# Improving a Three-Helix Minibinder Against a Vibrio C39 Peptidase Domain, One Replacement at a Time

The target is a peptidase C39 domain-containing protein from Vibrio, and the sequence used here may be only one domain of it. C39 domains are best known from bacterial exporters, where they cut leader peptides from the cargo.

Target sequence: MVRIGAQGMNLKQVMELASRIRLIARAVQCEIEELDQLTLPCIIHWDLNHFVVLTKVCNGKVDINDPAQGKRQLSTIEFARCFTGIALELPPQ

The binder is a 68-residue minibinder, a short leading loop followed by three helices.

Starting binder sequence: MVEELTLEELARLLGGPPEAVFRFHEAASEAYVEAREEAEEEEGGEEEAIEAMVEAARRLAAILEEAQ

The site on the target is mostly strand. Target residues Arg26 to Gln29 form an exposed edge, and nearby strands offer a largely nonpolar surface that includes Ile43, Phe51, Val53, Ile86 and Leu88. Target Glu34 and Gln37 sit on a helix beside the edge, and loops around Leu23 to Ala25, Asn49 and Leu90 to Gln93 frame the rest. In the starting model, the binder's loop pairs with the edge strand, helix 2 lies along Ala25 and Leu88 to Leu90, and helix 3 covers Phe51, Val53 and Pro67.

Every structure and every ranking below is computed; nothing has been tested at the bench. Each round makes one or two replacements in the current parent and compares the result with that parent.

## Round 1: glutamate 19 to arginine

Glutamate 19, on helix 2 of the binder, becomes arginine. The change is predicted to be neutral, and the parent stays. Glu19 only grazes the target around Gly5 to Met9 and Val14, and Arg19 finds no lasting contact there. Elsewhere, the binder's Glu47 loses its salt bridge to target Lys71. Reversing the charge probably matters little because this side chain has so little to do at the interface.

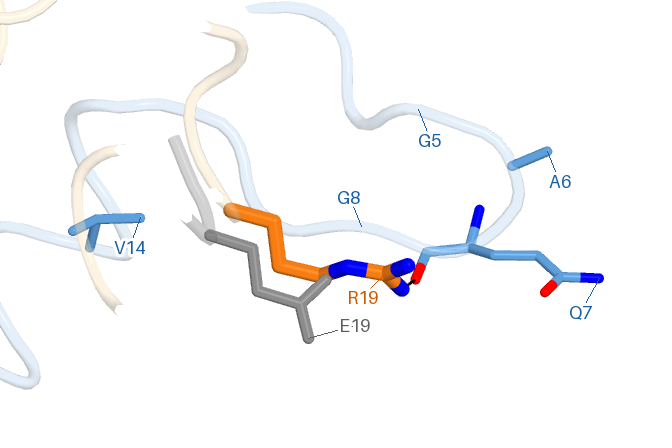
Close-up of glutamate 19 to arginine, with the old side chain gray, the new one orange, and target residues including Gly5, Gln7 and Val14 blue. The close-ups each come from a single predicted structure, whose polar contacts are dashed; the discussion ignores those that don't recur across predictions.

## Round 2: leucine 14 to arginine

Leucine 14, on helix 1 of the binder, becomes arginine. The new version is inferior by the score, so the parent is kept. Leu14 rests against target His45. Arg14 still does, and its side chain adds a hydrogen bond to the backbone of target Leu48. Around it, the binder's Leu10 moves its packing from target Ala27 to Ile86, and His25 no longer packs on Ala25. The likely problem is a charged side chain at a position that had a nonpolar one, a cost the extra hydrogen bond does not appear to repay.

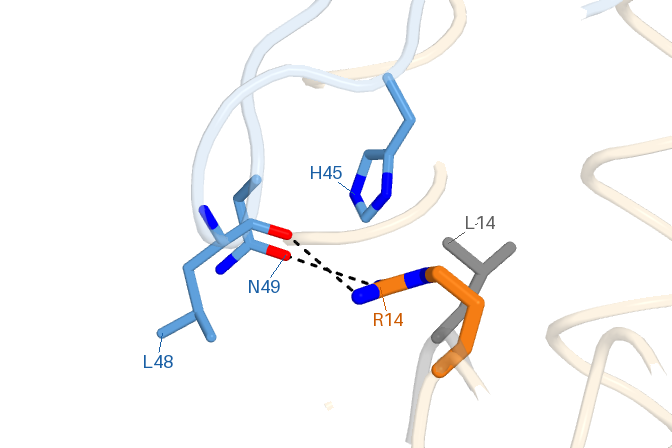
Leucine 14 to arginine, with the old binder laid onto the new pose and target His45, Leu48 and Asn49 drawn.

## Round 3: proline 18 to leucine and valine 33 to leucine

Two helix 2 residues of the binder change together: proline 18 and valine 33 both become leucine. The pair performs on a par with the parent in silico, and the parent stays. Pro18 packs on target Asn10, Leu11 and Val14; Leu18 keeps the last two. Val33 hardly meets target Ile24, whereas Leu33 packs against it. Binder Ser29, however, gives up its own packing on Ile24. These are swaps of one nonpolar side chain for another, and the gains and losses may simply offset each other. The two effects cannot be separated.

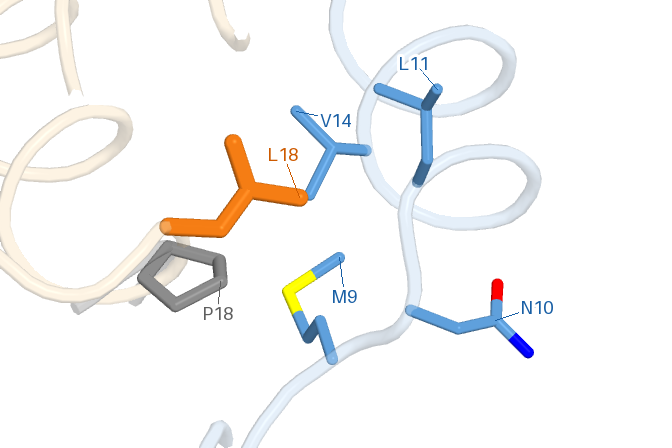
Close-up of proline 18 to leucine beside target Met9, Asn10, Leu11 and Val14.

## Round 4: leucine 7 to isoleucine

Leucine 7, at the start of the binder's helix 1, becomes isoleucine. No real change is predicted, and the parent remains in place. Leu7 packs on target Val14 and Met15, while Ile7 has no steady contact with the target. The two side chains are equally nonpolar and similar in size, but that does not explain why losing the contact costs nothing. One inference is that this contact contributes little to the predicted binding.

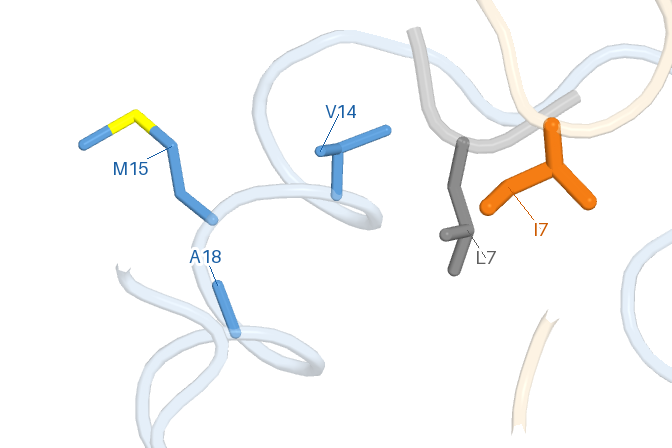
Close-up of leucine 7 to isoleucine, with target Val14, Met15 and Ala18 drawn.

## Round 5: methionine 1 to serine

Methionine 1, the first residue of the binder's loop, becomes serine. This replacement is predicted to be beneficial, and the serine version becomes the new parent. The direct contact is the same before and after: the backbone of residue 1 hydrogen-bonds to target Glu34. Elsewhere, binder Leu14 now also packs on target Ile86, the backbone of Ala61 gains a hydrogen bond to Asn49, and the Glu47 salt bridge to Lys71 disappears. The contacts do not give a clear reason for the gain. They show only that the methionine side chain is not needed here.

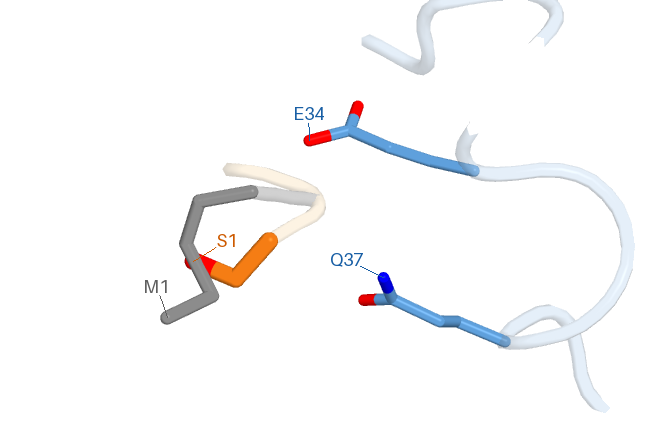
Close-up of methionine 1 to serine near target Glu34 and Gln37.

## Round 6: valine 54 to phenylalanine

Valine 54, on the binder's helix 3, becomes phenylalanine. The replacement is predicted to destabilize the complex severely, and the parent is kept. Val54 packs on target Val53, Asn65 and Pro67. With Phe54, the model no longer settles on a trustworthy placement of the binder, so there are no new contacts to interpret. Both side chains are nonpolar, which makes size the more likely issue: the phenylalanine may be too bulky for the space the valine fills.

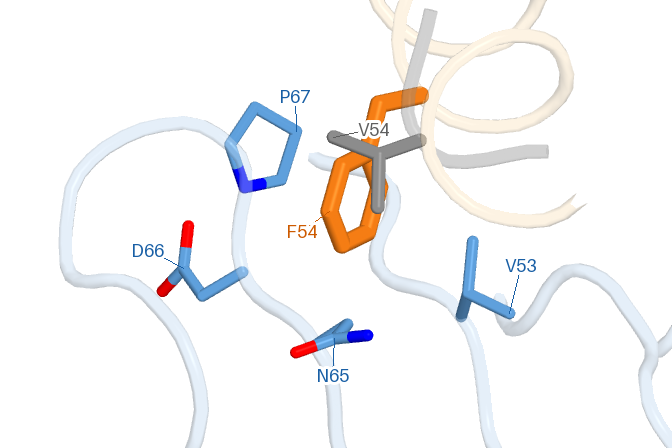
Close-up of valine 54 to phenylalanine, with target Val53, Asn65, Asp66 and Pro67 drawn.

## Round 7: leucine 64 to histidine

Leucine 64, near the end of the binder's helix 3, becomes histidine. The result underperforms the parent in silico and is not carried forward. Leu64 packs on target Phe51. His64 keeps that contact, packs on Asn49 as well, and adds a hydrogen bond to Asn49, while the backbone of binder Ala61 loses its own hydrogen bond to the same asparagine. On paper this looks like a richer set of contacts. A plausible reason for the loss is that a more polar side chain suits the aromatic face of Phe51 less well than leucine does.

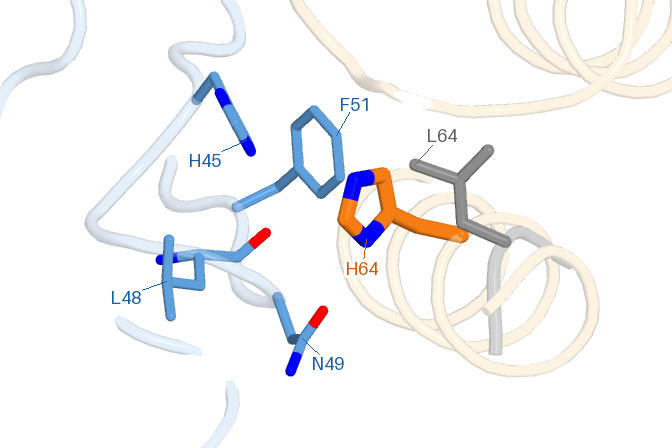
Close-up of leucine 64 to histidine, with target His45, Leu48, Asn49 and Phe51 drawn.

## Round 8: glutamate 3 to arginine and methionine 53 to leucine

Glutamate 3, in the binder's loop, becomes arginine, and methionine 53, on helix 3, becomes leucine. Together they are superior by the score, and the double replacement becomes the new parent. Residue 3 keeps its backbone-to-backbone pairing with target Gln29, and Arg3 adds a hydrogen bond to that glutamine. Met53 packs on target Pro41, Cys42 and Val53; Leu53 packs on Pro41, Ile43 and Val53. The binder's Glu4 loses its salt bridge to target Arg26. The new hydrogen bond and the well-kept nonpolar packing could both help, but this round cannot say which replacement earns the gain.

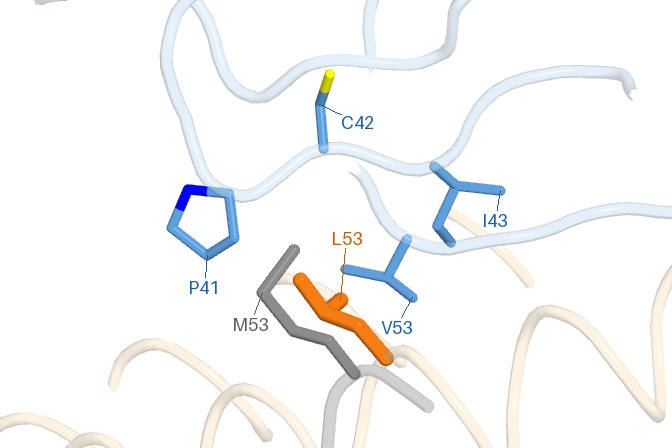
Close-up of methionine 53 to leucine among target Pro41, Cys42, Ile43 and Val53.

## Round 9: tyrosine 32 to tryptophan

Tyrosine 32, in the middle of the binder's helix 2, becomes tryptophan. A predicted loss follows, and the parent stays. Tyr32 packs on target Ala25, Cys42, Leu88, Glu89 and Leu90, and its side chain hydrogen-bonds to the backbone of Ile43 and Leu88. Trp32 packs only on Leu90 and Pro91. Nearby, binder Val33 lets go of Ile24 and Leu53 lets go of Ile43. The larger ring system probably does not fit where the tyrosine sat, so most of the central contacts are lost.

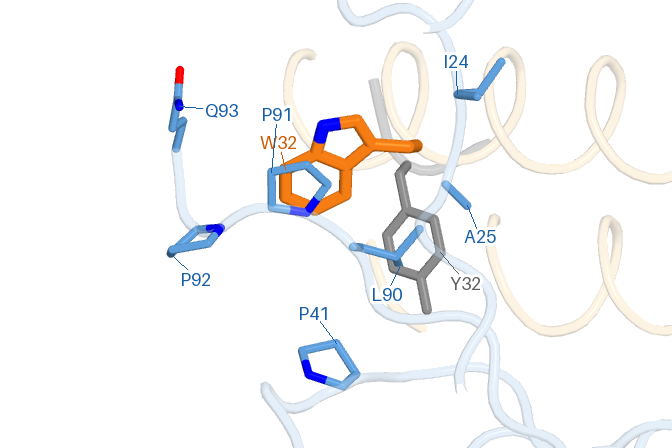
Close-up of tyrosine 32 to tryptophan, with target residues including Ala25, Pro41, Leu90 and Pro91 drawn.

## Round 10: leucine 14 to arginine

Leucine 14 on the binder's helix 1 is again changed to arginine, this time in the newer parent. The replacement is predicted to be strongly deleterious, and the parent is unchanged. Leu14 now packs on both target His45 and Ile86, and Arg14 holds neither. Small gains elsewhere, such as binder Arg36 packing on Leu90, do not make up for it. As in Round 2, the simplest inference is that a charged side chain is a poor substitute for a nonpolar one here.

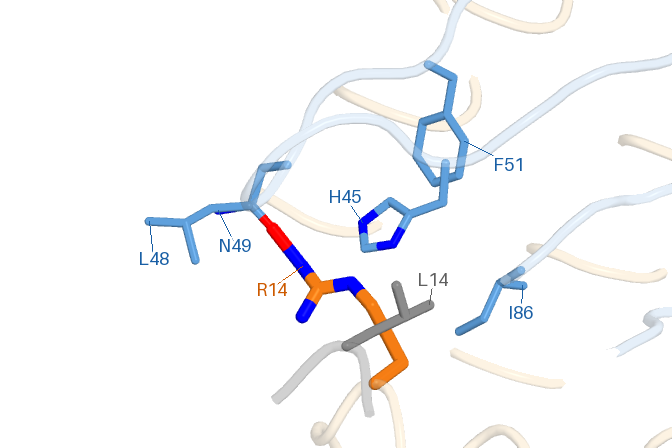
Close-up of leucine 14 to arginine in the newer parent, with target residues including His45, Phe51 and Ile86 drawn.

## Round 11: leucine 13 to isoleucine and leucine 60 to methionine

Leucine 13, on the binder's helix 1, becomes isoleucine, and leucine 60, on helix 3, becomes methionine. The pair makes no meaningful difference by the score, and the parent stays. Ile13 packs on target Ile86 just as Leu13 does, and Met60 packs on Ile43 and Phe51 just as Leu60 does. Both replacements preserve nonpolar character and roughly the same size, which fits a neutral result, although opposing effects within the pair cannot be excluded.

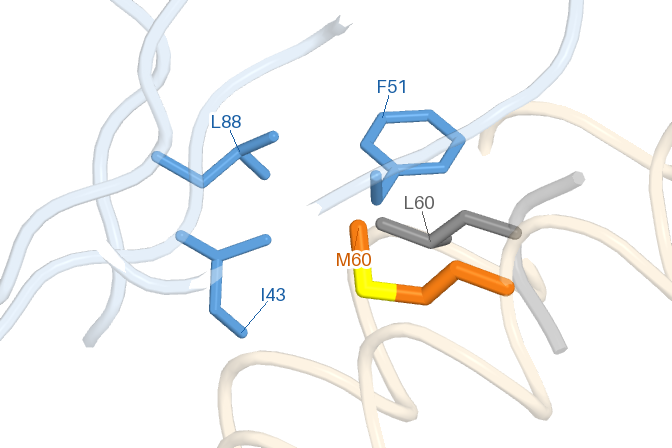
Close-up of leucine 60 to methionine near target Ile43, Phe51 and Leu88.

## Round 12: serine 29 to phenylalanine

Serine 29, on the binder's helix 2, becomes phenylalanine. The complex is predicted to be greatly destabilized, and the parent is kept. Ser29 packs on target Leu23, and its side chain hydrogen-bonds to the backbone of Ile24 and Ala25. Phe29 packs on Ile24 but cannot make those hydrogen bonds, and binder Val33 loses its packing on Ile24. The likely cause is a large, nonpolar ring replacing a small, polar side chain.

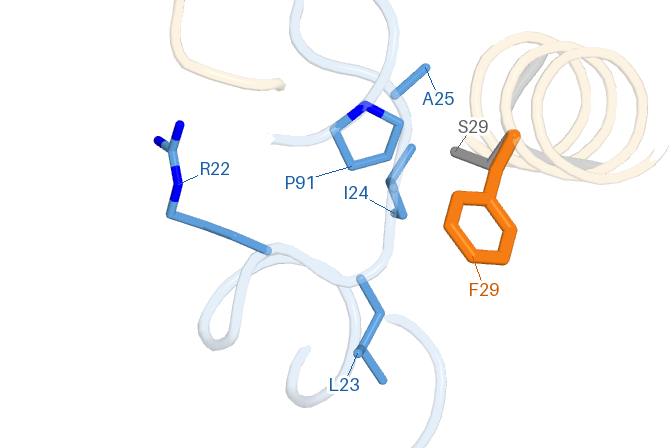
Close-up of serine 29 to phenylalanine, with target residues including Leu23, Ile24 and Ala25 drawn.

## Round 13: alanine 57 to tyrosine

Alanine 57, on the binder's helix 3, becomes tyrosine. It falls far behind the parent in silico and is dropped. Ala57 packs on target Phe51. With Tyr57, the model cannot place the binder convincingly, so the new side chain's surroundings cannot be read. The probable reason is size: alanine is small, and a tyrosine needs much more room against the same surface.

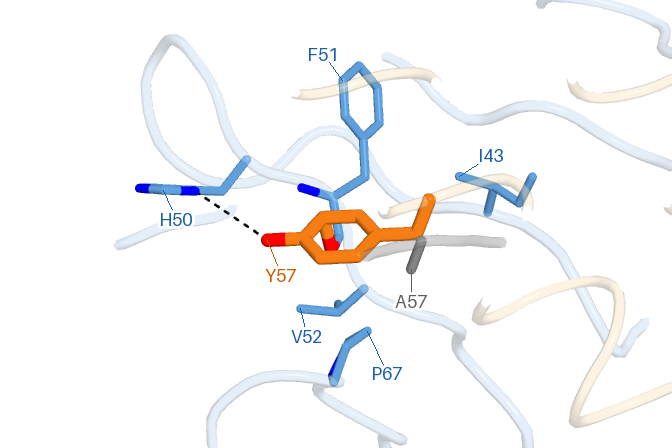
Close-up of alanine 57 to tyrosine, with target residues including Ile43, Phe51 and Pro67 drawn.

## Round 14: alanine 28 to glutamine and arginine 36 to leucine

Two helix 2 residues of the binder change: alanine 28 becomes glutamine and arginine 36 becomes leucine. A large predicted loss results, and the parent stays. Ala28 lightly touches target Ala25 and Leu88, while Gln28 packs on both. Arg36 lightly touches Ile24, while Leu36 packs on Leu90. Both residues therefore gain contact, yet binder His25 loses its hydrogen bond to the backbone of Ala25, and Val33 loses Ile24. Those losses may contribute, but they hardly account for so large a drop, and the pair cannot be untangled.

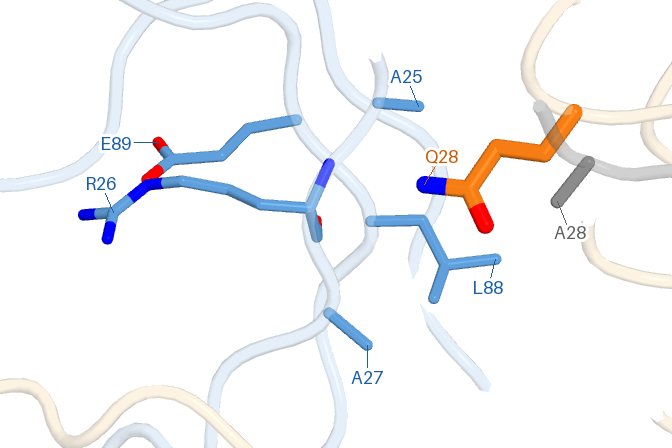
Close-up of alanine 28 to glutamine, with target residues including Ala25, Ala27 and Leu88 drawn.

## Round 15: leucine 64 to isoleucine and glutamine 68 to leucine

Leucine 64, on the binder's helix 3, becomes isoleucine, and glutamine 68, the last residue, becomes leucine. The pair is inferior by the score, and the parent is retained. Leu64 packs on target Phe51; Ile64 packs on Asn49 instead. Residue 68 has no steady contact with the target in either form. Losing the nonpolar contact with Phe51 is a reasonable suspect, but the change at position 68 could also play a part.

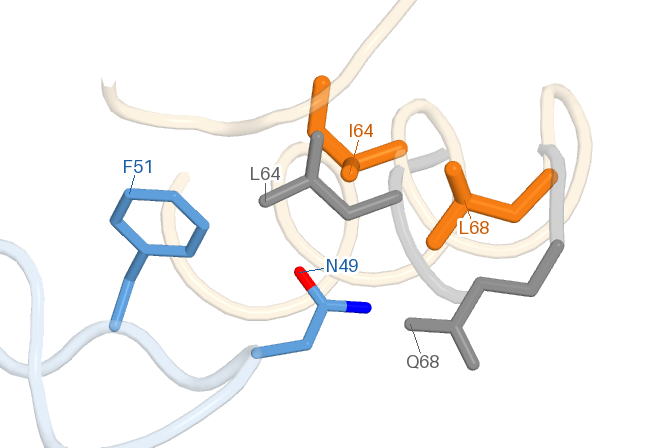
Close-up of leucine 64 to isoleucine and glutamine 68 to leucine, with target Asn49 and Phe51 drawn.

## Round 16: arginine 3 to glutamate and serine 29 to histidine

Arginine 3, in the binder's loop, returns to glutamate, and serine 29, on helix 2, becomes histidine. Together they are predicted to be highly deleterious, so the parent stands. Glu3 keeps the backbone pairing with target Gln29 but loses the side-chain hydrogen bond. His29 only skims Leu23, Ile24 and Ala25, where Ser29 packs and hydrogen-bonds. The bulkier histidine may fit poorly in the place of a small serine, but the share owed to each replacement is unknown.

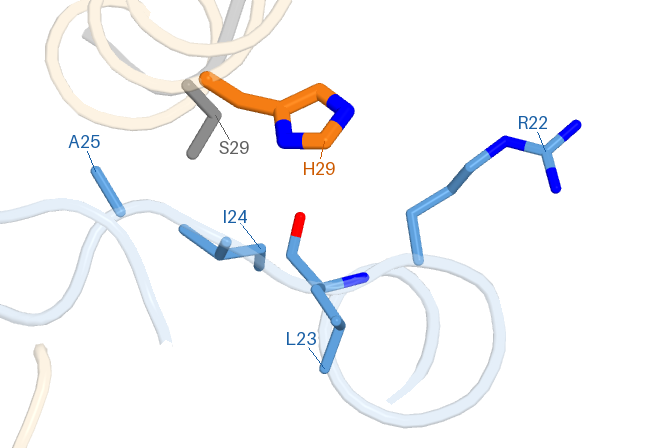
Close-up of serine 29 to histidine, with target Arg22, Leu23, Ile24 and Ala25 drawn.

## Round 17: tyrosine 32 to leucine

Tyrosine 32, on the binder's helix 2, becomes leucine. It outperforms the parent in silico and becomes the new parent. Leu32 gives up both of the tyrosine's hydrogen bonds, to the backbone of target Ile43 and Leu88, but packs on Ile43, Leu88, Glu89 and Leu90. Binder Arg36 now packs on Leu90 and hydrogen-bonds to its backbone, and Val33 packs there too. In exchange, binder Leu53 loses Ile43 and Leu60 loses Phe51. A compact, nonpolar side chain seems to suit this mostly nonpolar spot. Since leucine does without the tyrosine's hydrogen bonds, their absence alone is unlikely to explain the tryptophan result in Round 9.

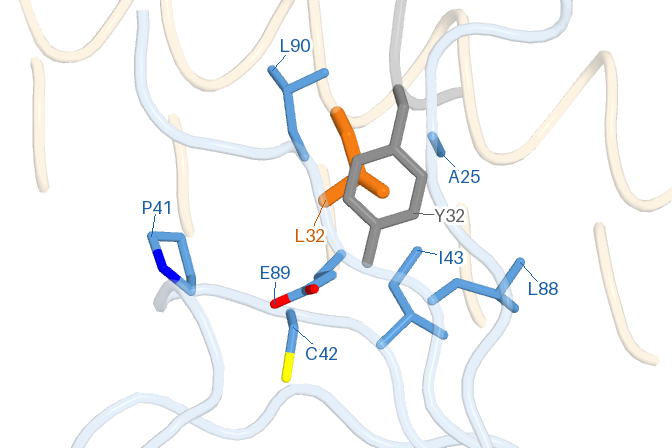
Close-up of tyrosine 32 to leucine, with target residues including Ile43, Leu88, Glu89 and Leu90 drawn.

## Round 18: serine 29 to threonine

Serine 29, on the binder's helix 2, becomes threonine. This is a predicted gain, and the threonine version becomes the new parent. In this parent, the Ser29 side chain hydrogen-bonds to the backbone of target Ala25. Thr29 keeps that bond and also packs on Ile24. The likely reason is that threonine retains the hydroxyl group while adding only one methyl group, enough to gain nonpolar contact without the bulk of phenylalanine or histidine.

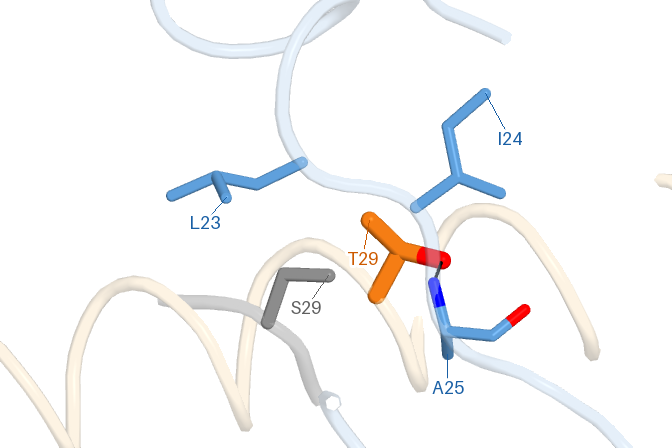
Close-up of serine 29 to threonine beside target Leu23, Ile24 and Ala25.

## Round 19: phenylalanine 24 to methionine

Phenylalanine 24, on the binder's helix 2, becomes methionine. The two versions are level by the score, and the parent stays. Met24 packs on target Phe51 and Leu88, exactly as Phe24 does. Around it, binder Phe22 gains packing on Ile21 and Leu23, while Thr29 loses both its packing on Ile24 and its hydrogen bond to Ala25. A flexible nonpolar side chain apparently can stand in for the aromatic ring here.

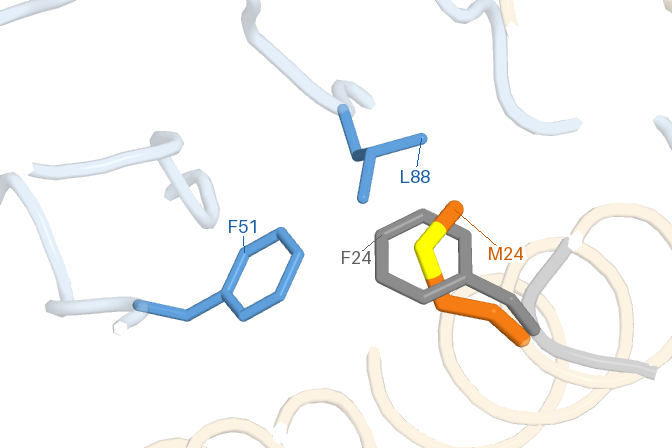
Phenylalanine 24 to methionine, with the old binder laid onto the new pose and target Phe51 and Leu88 drawn.

## The best design

The best design is the parent that emerged from Round 18. It carries serine 1, arginine 3, threonine 29, leucine 32 and leucine 53, and it outperforms the starting binder by a wide margin in silico, with a confidently predicted interface.

Final binder sequence: SVRELTLEELARLLGGPPEAVFRFHEAATEALVEAREEAEEEEGGEEEAIEALVEAARRLAAILEEAQ

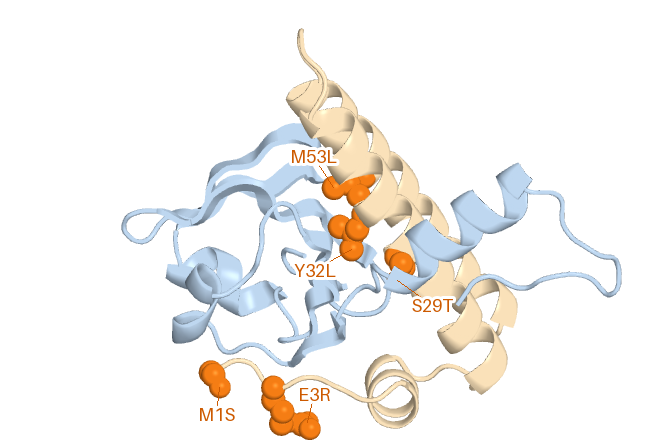
The whole final complex, with the target pale blue, the binder pale orange, and the side chains that differ from the start shown as orange spheres.

## What this target wants from a binder

The predictions favor a binder that pairs its leading loop with the target's edge strand and lays nonpolar helix faces over the strands beyond. In the loop, the backbones of residues 3 and 5 pair with target Gln29 and Ala27. The side chain at position 1 appears dispensable, and serine is preferred to methionine. Arginine at position 3 can reach Gln29, but its value is unproven, because it was only ever changed along with another residue.

On helix 1, position 14 calls for a nonpolar side chain facing His45 and its neighbors; arginine is predicted to be worse in both parents tried. On helix 2, position 29 favors a small side chain with a hydroxyl group, threonine ahead of serine, next to Ile24 and Ala25. Phenylalanine is strongly disfavored there, and histidine looks poor, though it was tested only in a pair. Position 32 favors leucine over tyrosine, and tyrosine over tryptophan, against Ile43, Leu88 and Leu90. Position 24 accepts phenylalanine or methionine.

On helix 3, size matters most. Valine 54 and alanine 57 sit against Val53, Pro67 and Phe51, and large aromatic replacements are predicted to be very costly at both. Leucine 64 is best left to cover Phe51: histidine is predicted to be worse, and isoleucine came out worse in a pair. Leucine at position 53 is compatible with the best design, though its separate contribution is unknown.

Some positions appear more forgiving. Changes at 7 and 19 were neutral alone, and those at 18 with 33, and 13 with 60, were neutral as pairs. The broader lesson is to match size and polarity before counting contacts, since several replacements that gained a hydrogen bond or new packing still ranked lower. All of this remains a set of predictions to test, not a demonstration of binding.